The target is an SRPBCC family protein from Helotiales.

Target sequence: MITTQIEIDASPETVRKVLLDFPNIDEWHTGFVKSITPLDTDDPLAIGKKLHCVMQDFEFDSIITENSPNKFAWQGPPVMTVSGLHSFLIEPSNSNPGGTTFTQVEEYSGGISFLMRPWLLGKPIKGQFEKYNTDLKKRCENL

Starting minibinder sequence: EEEIELKVVDDNGKIFYITIKRSKKSLDIKVRSDVGDYSYYMIFHYDKKNDNLSIKLKKVKRQ

Folding the sequences together gives this model.
């Protein structure tokens, strides 16, 4: 399991709006995530709908498992028997009233998930999530 | 520079061949699984200097 957290000085509603505005992700994020595209134009972010995710060097389709005011989540496909459940938590900040505590969680399952240990791929992958967090924070705070 | 080769068998008997190469500059991990006539690869390259991780998937037909 990989988890990252950042404090954003913007409301949860603002953070959620920026996060889920996938067509404009390249305006604020430069890094591992290249694009996220809903595969259906009818209710495109509903639970059970698919997202086509393009990363720097690979792409996959994920299935939306949660979409509520304070949580958005998807299930990635099994790749080499490893599956990832990715969650974005968009919660009111306890330390900064009116702000957001933004959390990313990636939960791995499968036979080779030991590769996600911190001394192997865990730390490098966490760094990619932290870059995304920092870019999102910057975007949300400079609207 | 350190290199480790592993053979991992999951609970369903599926076999994964894993190479882990670690140096001062990088971490490189290659995972191979053979299914039918095809070899499937997942290739990780982590550049420690630039904190950059690349992940590539490859499917290669064995002939």
């Amino acid at each position: 399991m990989i988890t990252t957290q950042i404090e954003i000085d913007a409301s949860p509603e603002t953070v959620r709006k920026v996060l889920l505005d996938f067509p404009n992700i390249d305006e604020w994020h430069t890094g591992f995530v290249k694009s996220i595209t809903p595969l259906d134009t009818d209710d495109p972010l509903a639970i059970g709908k698919k997202l086509h995710c393009v990363m720097q060097d690979f792409e996959f389709d994920s299935i939306i498992t949660e979409n509520s005011p304070n949580k958005f989540a998807w299930q990635g496909p099994p790749v080499m028997t490893v599956s990832g459940l990715h969650s974005f938590l968009i919660e009111p900040s306890n330390s900064n009233p009116g702000g957001t505590t933004f959390t990313q969680v990636e939960e791995y399952s499968g036979g080779i998930s030991f590769l996600m240990r911190p001394w192997l791929l865990g730390k490098p992958i966490k760094g990619q999530f932290e870059k995304y967090n920092t870019d999102l924070k910057k975007r949300c705070e400079n609207l | 520079e350190e290199e480790i080769e592993l053979k991992v068998v999951d609970d369903n008997g599926k076999i994964f061949y894993i190479t882990i190469k670690r140096s001062k500059k990088s971490l490189d991990i290659k995972v191979r699984s053979d299914v039918g006539d095809y070899s499937y690869y997942m290739i990780f390259h982590y550049d420690k200097k630039n904190d950059n991780l690349s992940i590539k998937l490859k499917k290669v037909k064995r002939q």

All structures and outcomes here are computed predictions, not experimental measurements.

## Round 1: Y46E, L53H

The binder's Tyr46 rests on the target's Pro124, and its Leu53 on the target's Pro124, Ile125 and Gln128. Of the starting design and the Y46E/L53H variant, the starting design is predicted to bind far better and remains the incumbent. The variant has no reliable pose, probably because charged or polar side chains suit this largely nonpolar helical patch poorly.

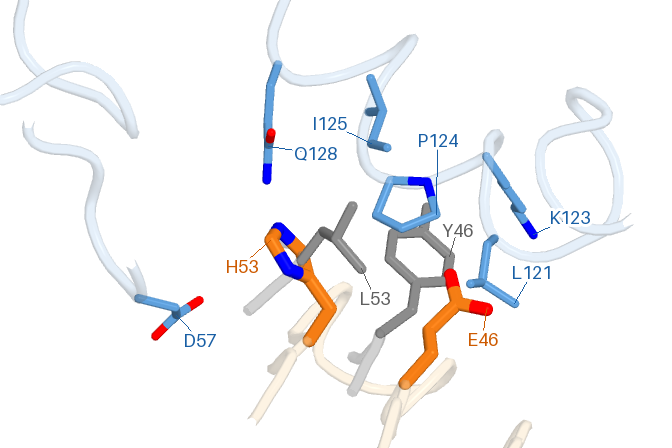
L53H and Y46E beside target Asp57, Leu121, Lys123, Pro124, Ile125 and Gln128, with old side chains gray, new ones orange and target residues blue. The close-ups each come from a single predicted structure, whose polar contacts are dashed; the text counts only contacts that most of the models share.

## Round 2: R32V, L53V

Binder Arg32 only grazes target Met80, while binder Leu53, on strand 5, meets target Pro124, Ile125 and Gln128. Compared with the incumbent, the variant shows a loss of predicted affinity. Val32 still grazes Met80, and Val53 trades Ile125 for target Phe32. Binder Ser54 gains a hydrogen bond to target Asp57, and binder Met42 leaves target Val79. Valine may be too short at position 53, though neither swap is tested alone.

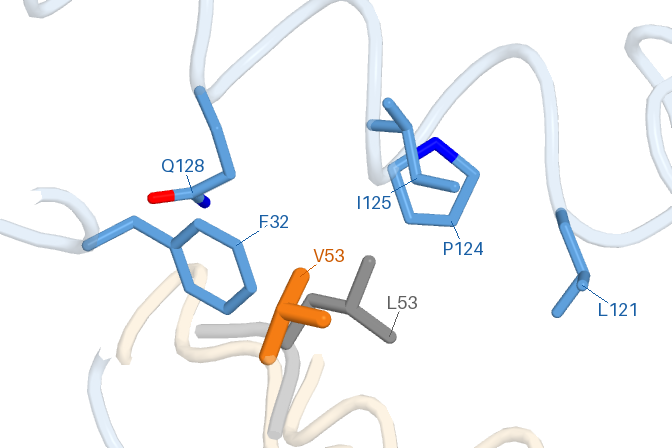
L53V with target Phe32, Leu121, Pro124, Ile125 and Gln128.

## Round 3: D10Y, I18R

Binder Asp10 brushes target Thr81 and Gly111, and binder Ile18, on strand 2, lies against target Phe114. The prediction for this pair is a far worse binder. No dependable pose emerges, plausibly because arginine brings a hard-to-bury charge into a hydrophobic contact.

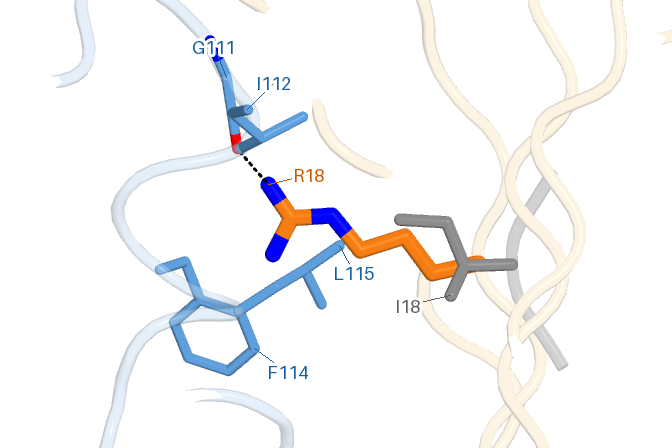
I18R with target Gly111, Ile112, Phe114 and Leu115.

## Round 4: D51N

Binder Asp51, on strand 5, hydrogen-bonds through its backbone to target Gln128. Between the incumbent and the variant, neither is predicted to bind better. Asn51 keeps the bond, which needs no side-chain charge, and binder Met42 loses its contact with target Val79.

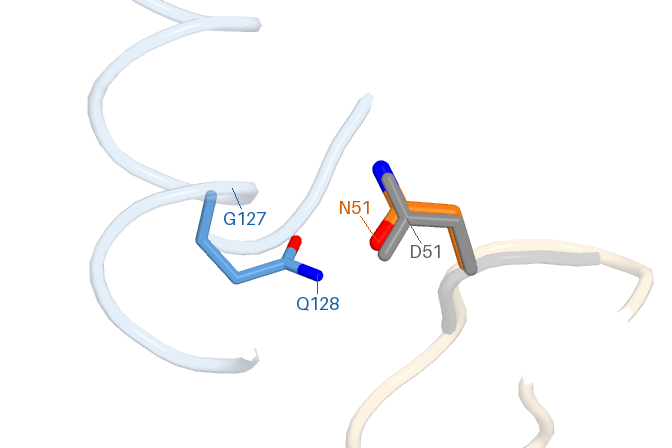
D51N with target Gly127 and Gln128.

## Round 5: F16Y, Y40N

Binder Phe16, on strand 2, sits against the target's loop residues Met80, Thr81 and Ile112, while binder Tyr40 skims Met80. Relative to the incumbent, predicted affinity is about unchanged, and the pair is not kept. Tyr16 holds Met80 and Thr81 but drops Ile112, and Asn40 still skims Met80. Keeping an aromatic ring at 16 seems to preserve most of the packing.

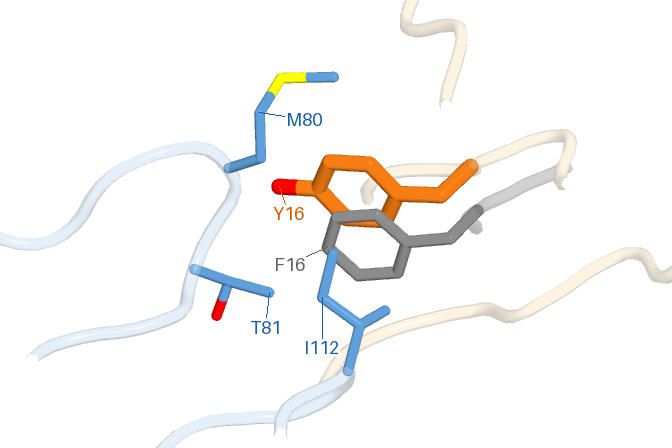
F16Y with target Met80, Thr81 and Ile112.

## Round 6: I29W

Binder Ile29, on strand 3, nestles against the target's helical Leu115 and Leu121. I29W is expected to make a far worse binder. The variant cannot be placed with confidence. Tryptophan is hydrophobic too, so its bulk is the likely problem.

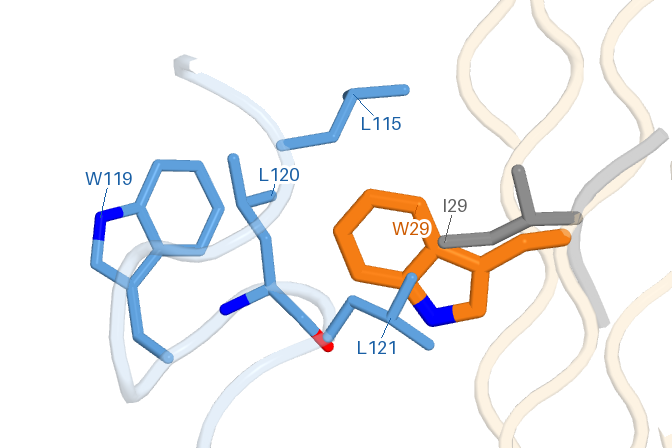
I29W with target Leu115, Trp119, Leu120 and Leu121.

## Round 7: Y40N

Binder Tyr40, on strand 4, makes only glancing contact with target Met80. Of the two designs, the variant is the better predicted binder and becomes the incumbent. Asn40 touches Met80 just as lightly, so the contacts do not explain the gain. The result suggests that F16Y cancels this benefit in round 5.

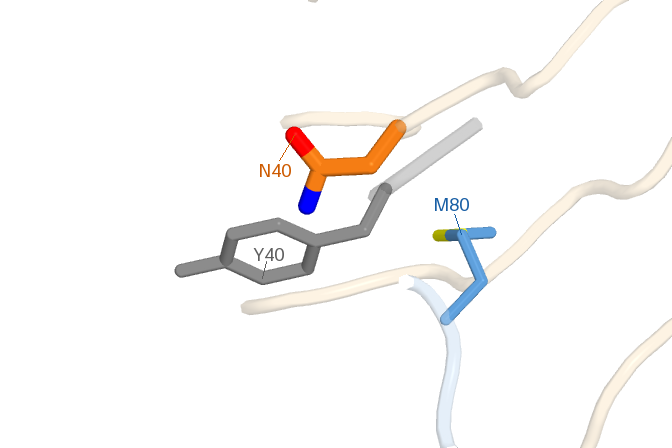
Y40N with target Met80.

## Round 8: L6E, F16Y, L27I, S33E

The binder's Leu6, Leu27 and Ser33 contact target Phe114, Leu120 and Met80 respectively, and its Phe16 covers target Met80, Thr81 and Ile112. Against the incumbent, the variant shows a large loss of modelled affinity. Glu6 has no stable contact, Tyr16 again drops Ile112, and binder Arg22 loses its hydrogen bond to the backbone of target Trp119. Ile27 and Glu33 keep their partners. Placing carboxylates by nonpolar side chains may account for much of the cost.

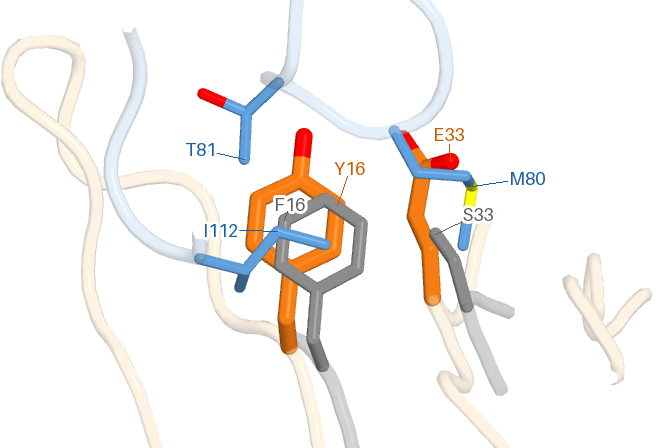
F16Y and S33E with target Met80, Thr81 and Ile112.

## Round 9: V31N, L53T

Binder Val31, on strand 3, touches target Met80 and Ile112, and binder Leu53 touches target Pro124 and Ile125. These swaps give a far worse binder in the prediction. No reliable pose is found, perhaps because both put polar groups into greasy contacts.

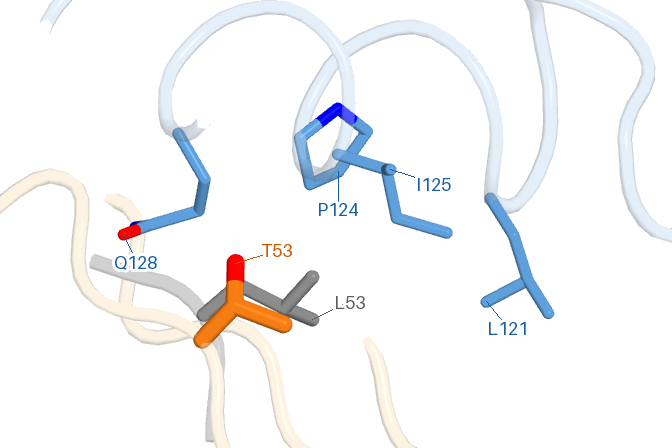
L53T with target Leu121, Pro124, Ile125 and Gln128.

## Round 10: S54N, L57Y

On binder strand 5, Ser54 just reaches target Gln56, and Leu57 leans on target Phe58 and Val79. Of variant and incumbent, the variant is predicted to bind better, so both swaps carry forward. Asn54 hydrogen-bonds to Gln56, as does the backbone of binder Ile55, while Tyr57 merely brushes target Asp57. The new bonds may outweigh the lost packing, but neither swap can be credited alone.

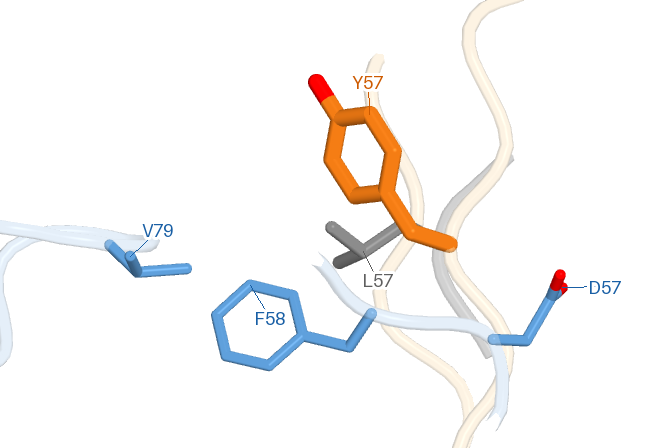
L57Y with target Asp57, Phe58 and Val79.

## Round 11: V31W, S33L, M42W, I55S

Binder Val31, Ser33 and Met42 all contact target Met80, with Val31 also on target Ile112 and Met42 on target Phe58 and Val79. Binder Ile55 touches target Phe32 and bonds to target Gln56. Compared with the incumbent, computed affinity falls sharply. The variant has no trustworthy pose. Three larger side chains could crowd Met80, while serine gives up nonpolar surface near Phe32.

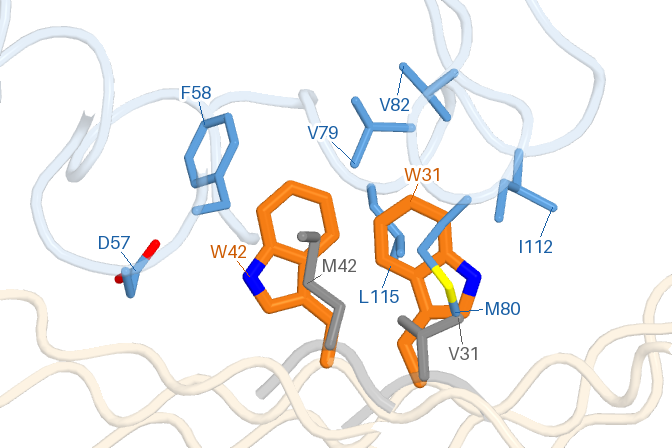
V31W and M42W with target Asp57, Phe58, Val79, Met80, Val82, Ile112 and Leu115.

## Round 12: L6W, F16I

Binder Leu6 lies on target Phe114, and binder Phe16 spans target Met80, Thr81 and Ile112. The variant is modelled as a far worse binder. Trp6 keeps Phe114, but Ile16 loses Met80, and binder Asp10 loses a hydrogen bond to Thr81. Isoleucine may lack the ring's reach across these loops, although the tryptophan could also contribute.

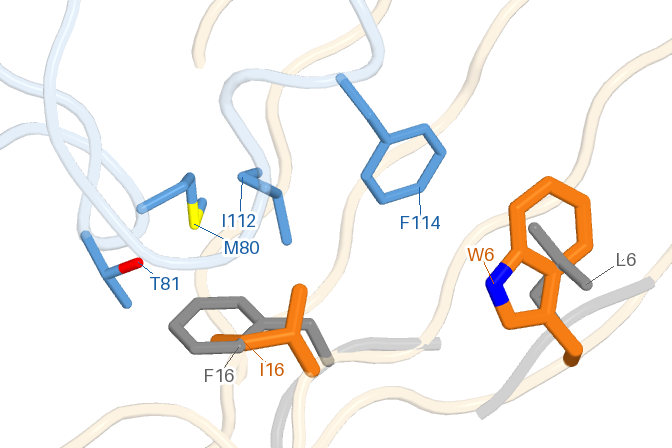
F16I and L6W with target Met80, Thr81, Ile112 and Phe114.

## Round 13: K7L, D11V, D51N, I55V

Lys7 and Asp11, on binder strand 1, make no lasting target contact. Binder Asp51 grazes target Gly127 and Gln128, and binder Ile55 engages target Phe32 and Gln56. Of the two designs, the variant has the better predicted binding and becomes the incumbent.

Leu7 now meets target Phe114, and Val11 meets target Gly111. Binder Val9 takes up target Ile112 and Phe114 as binder Leu6 and Val8 let go, suggesting that a more hydrophobic strand 1 settles differently. Asn51 rests on Gly127 and hydrogen-bonds to its backbone, while its own backbone bonds to Gln128. Val55 keeps the isoleucine's contacts. D51N alone is neutral in round 4, so the gain probably needs other changes.

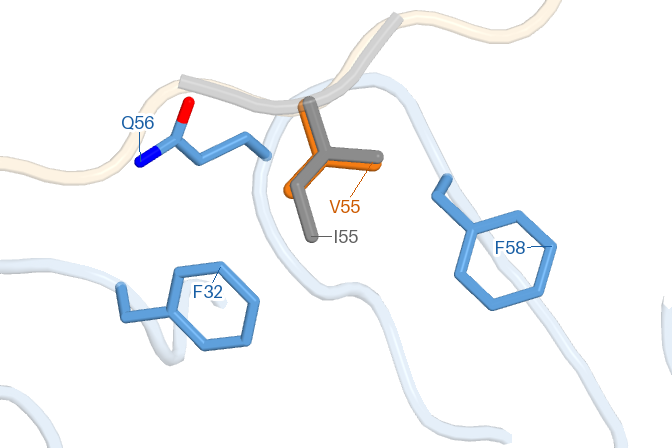
I55V with target Phe32, Gln56 and Phe58.

## Round 14: I29G, Y46I

Binder Ile29 now sits on target Leu120 and Leu121, and binder Tyr46 on target Pro124. Next to the incumbent, the variant shows a large drop in predicted affinity. Gly29 holds no contact, Ile46 touches Leu121 and Pro124, and the pose moves. Binder Leu7 and Val9 disengage, binder Leu6 returns to target Phe114, and binder Asn51 bonds to the backbone of target Lys123. Glycine likely leaves a cavity and weakens the strand.

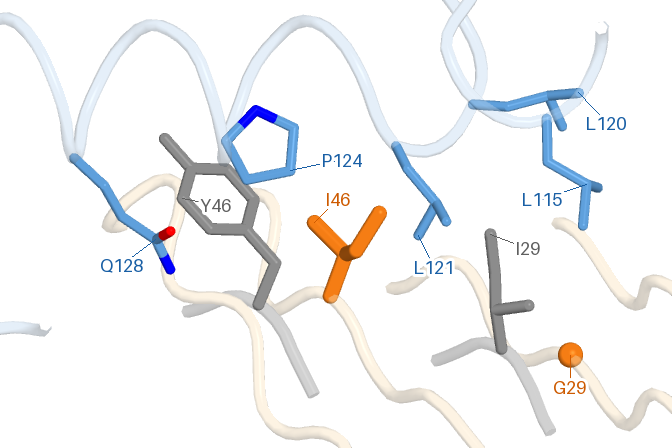
Y46I and I29G with target Leu115, Leu120, Leu121, Pro124 and Gln128.

## Round 15: V31A, Y41G, Y46L, N52Q

Binder Val31 and Tyr46 press on target Met80 and Pro124 respectively, while binder Tyr41 and Asn52 lightly touch target Met80 and Gln128. The expected result is a far worse binder. No confident placement is found. Smaller side chains may thin the packing, and glycine may destabilize the sheet.

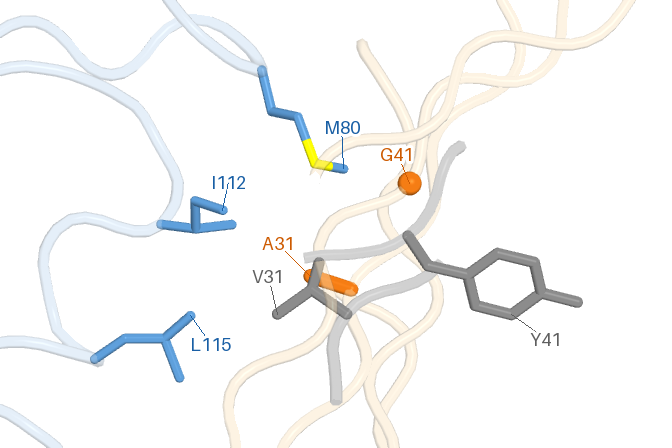
V31A and Y41G with target Met80, Ile112 and Leu115.

## Round 16: R22M, L27V

Binder Arg22 skims target Trp119 and Leu120, and binder Leu27 rests on that same leucine. Between the two designs, the incumbent is by far the better predicted binder. The variant lacks a reliable pose. Valine may fall short of Leu120, but these modest contacts do not fully explain so large a loss.

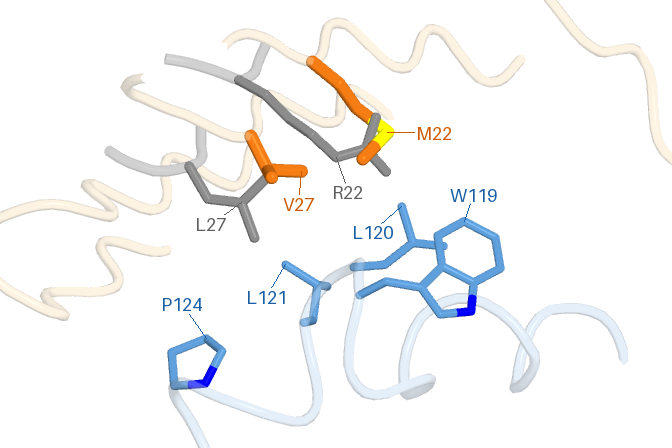
L27V and R22M with target Trp119, Leu120, Leu121 and Pro124.

## Round 17: N51Y

Binder Asn51 hydrogen-bonds to target Gly127 and Gln128. Compared with the incumbent, N51Y lowers predicted affinity. Tyr51 loses both bonds and only grazes Gln128, while binder Leu6 and Val8 replace Leu7 and Val9 at the target's Ile112 and Phe114. The ring is probably too large to sit where the small amide does.

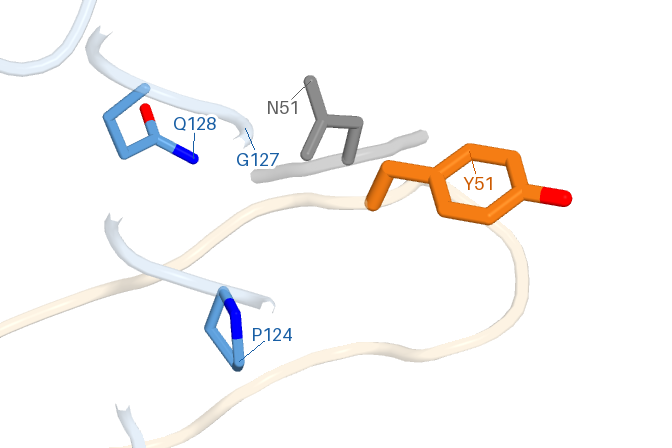
N51Y with target Pro124, Gly127 and Gln128.

## The final design

The best design is the round 13 variant, which carries K7L, D11V, Y40N, D51N, S54N, I55V and L57Y. It is predicted to bind far better than the start, with a confidently modelled interface.

Final sequence: EEEIELLVVDVNGKIFYITIKRSKKSLDIKVRSDVGDYSNYMIFHYDKKNNNLNVKYKKVKRQ

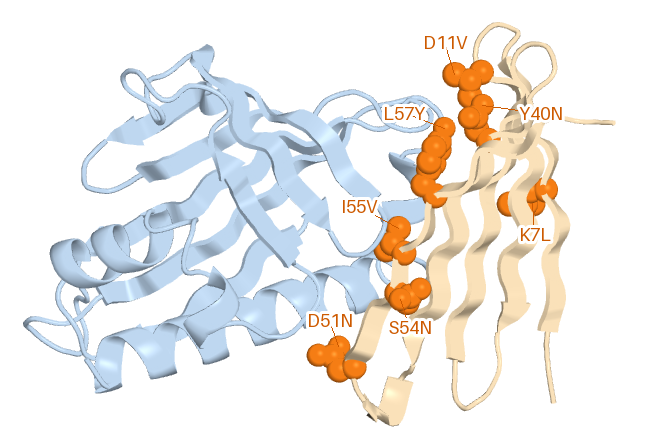
The final complex, with the target pale blue, the binder pale orange and side chains that differ from the start as orange spheres.

## What the target wants

The predictions favor a sheet with a closely fitted hydrophobic face. Binder Leu7, Val9, Val11 and Ile18 cover the target's Gly111 to Leu115 stretch. Binder Phe16, Val31, Ser33 and Met42 surround target Met80, with phenylalanine apparently preferred at 16. Binder Ile20, Leu27, Ile29, Phe44, Tyr46 and Leu53 follow the target's Leu120 to Ile125, with medium aliphatic side chains favored at 29 and 53.

Along strand 5, the predictions favor hydrogen bonds: a small amide at binder position 51 for target Gly127, and backbone bonds to target Gln56 and Gln128. Asparagine is also favored at binder position 40, for no evident contact reason.

They disfavor large aromatic rings at binder positions 29 and 51. On the evidence of combined swaps, they also disfavor adding charged or polar groups to the hydrophobic face, crowding target Met80, and trimming strand residues to glycine or alanine.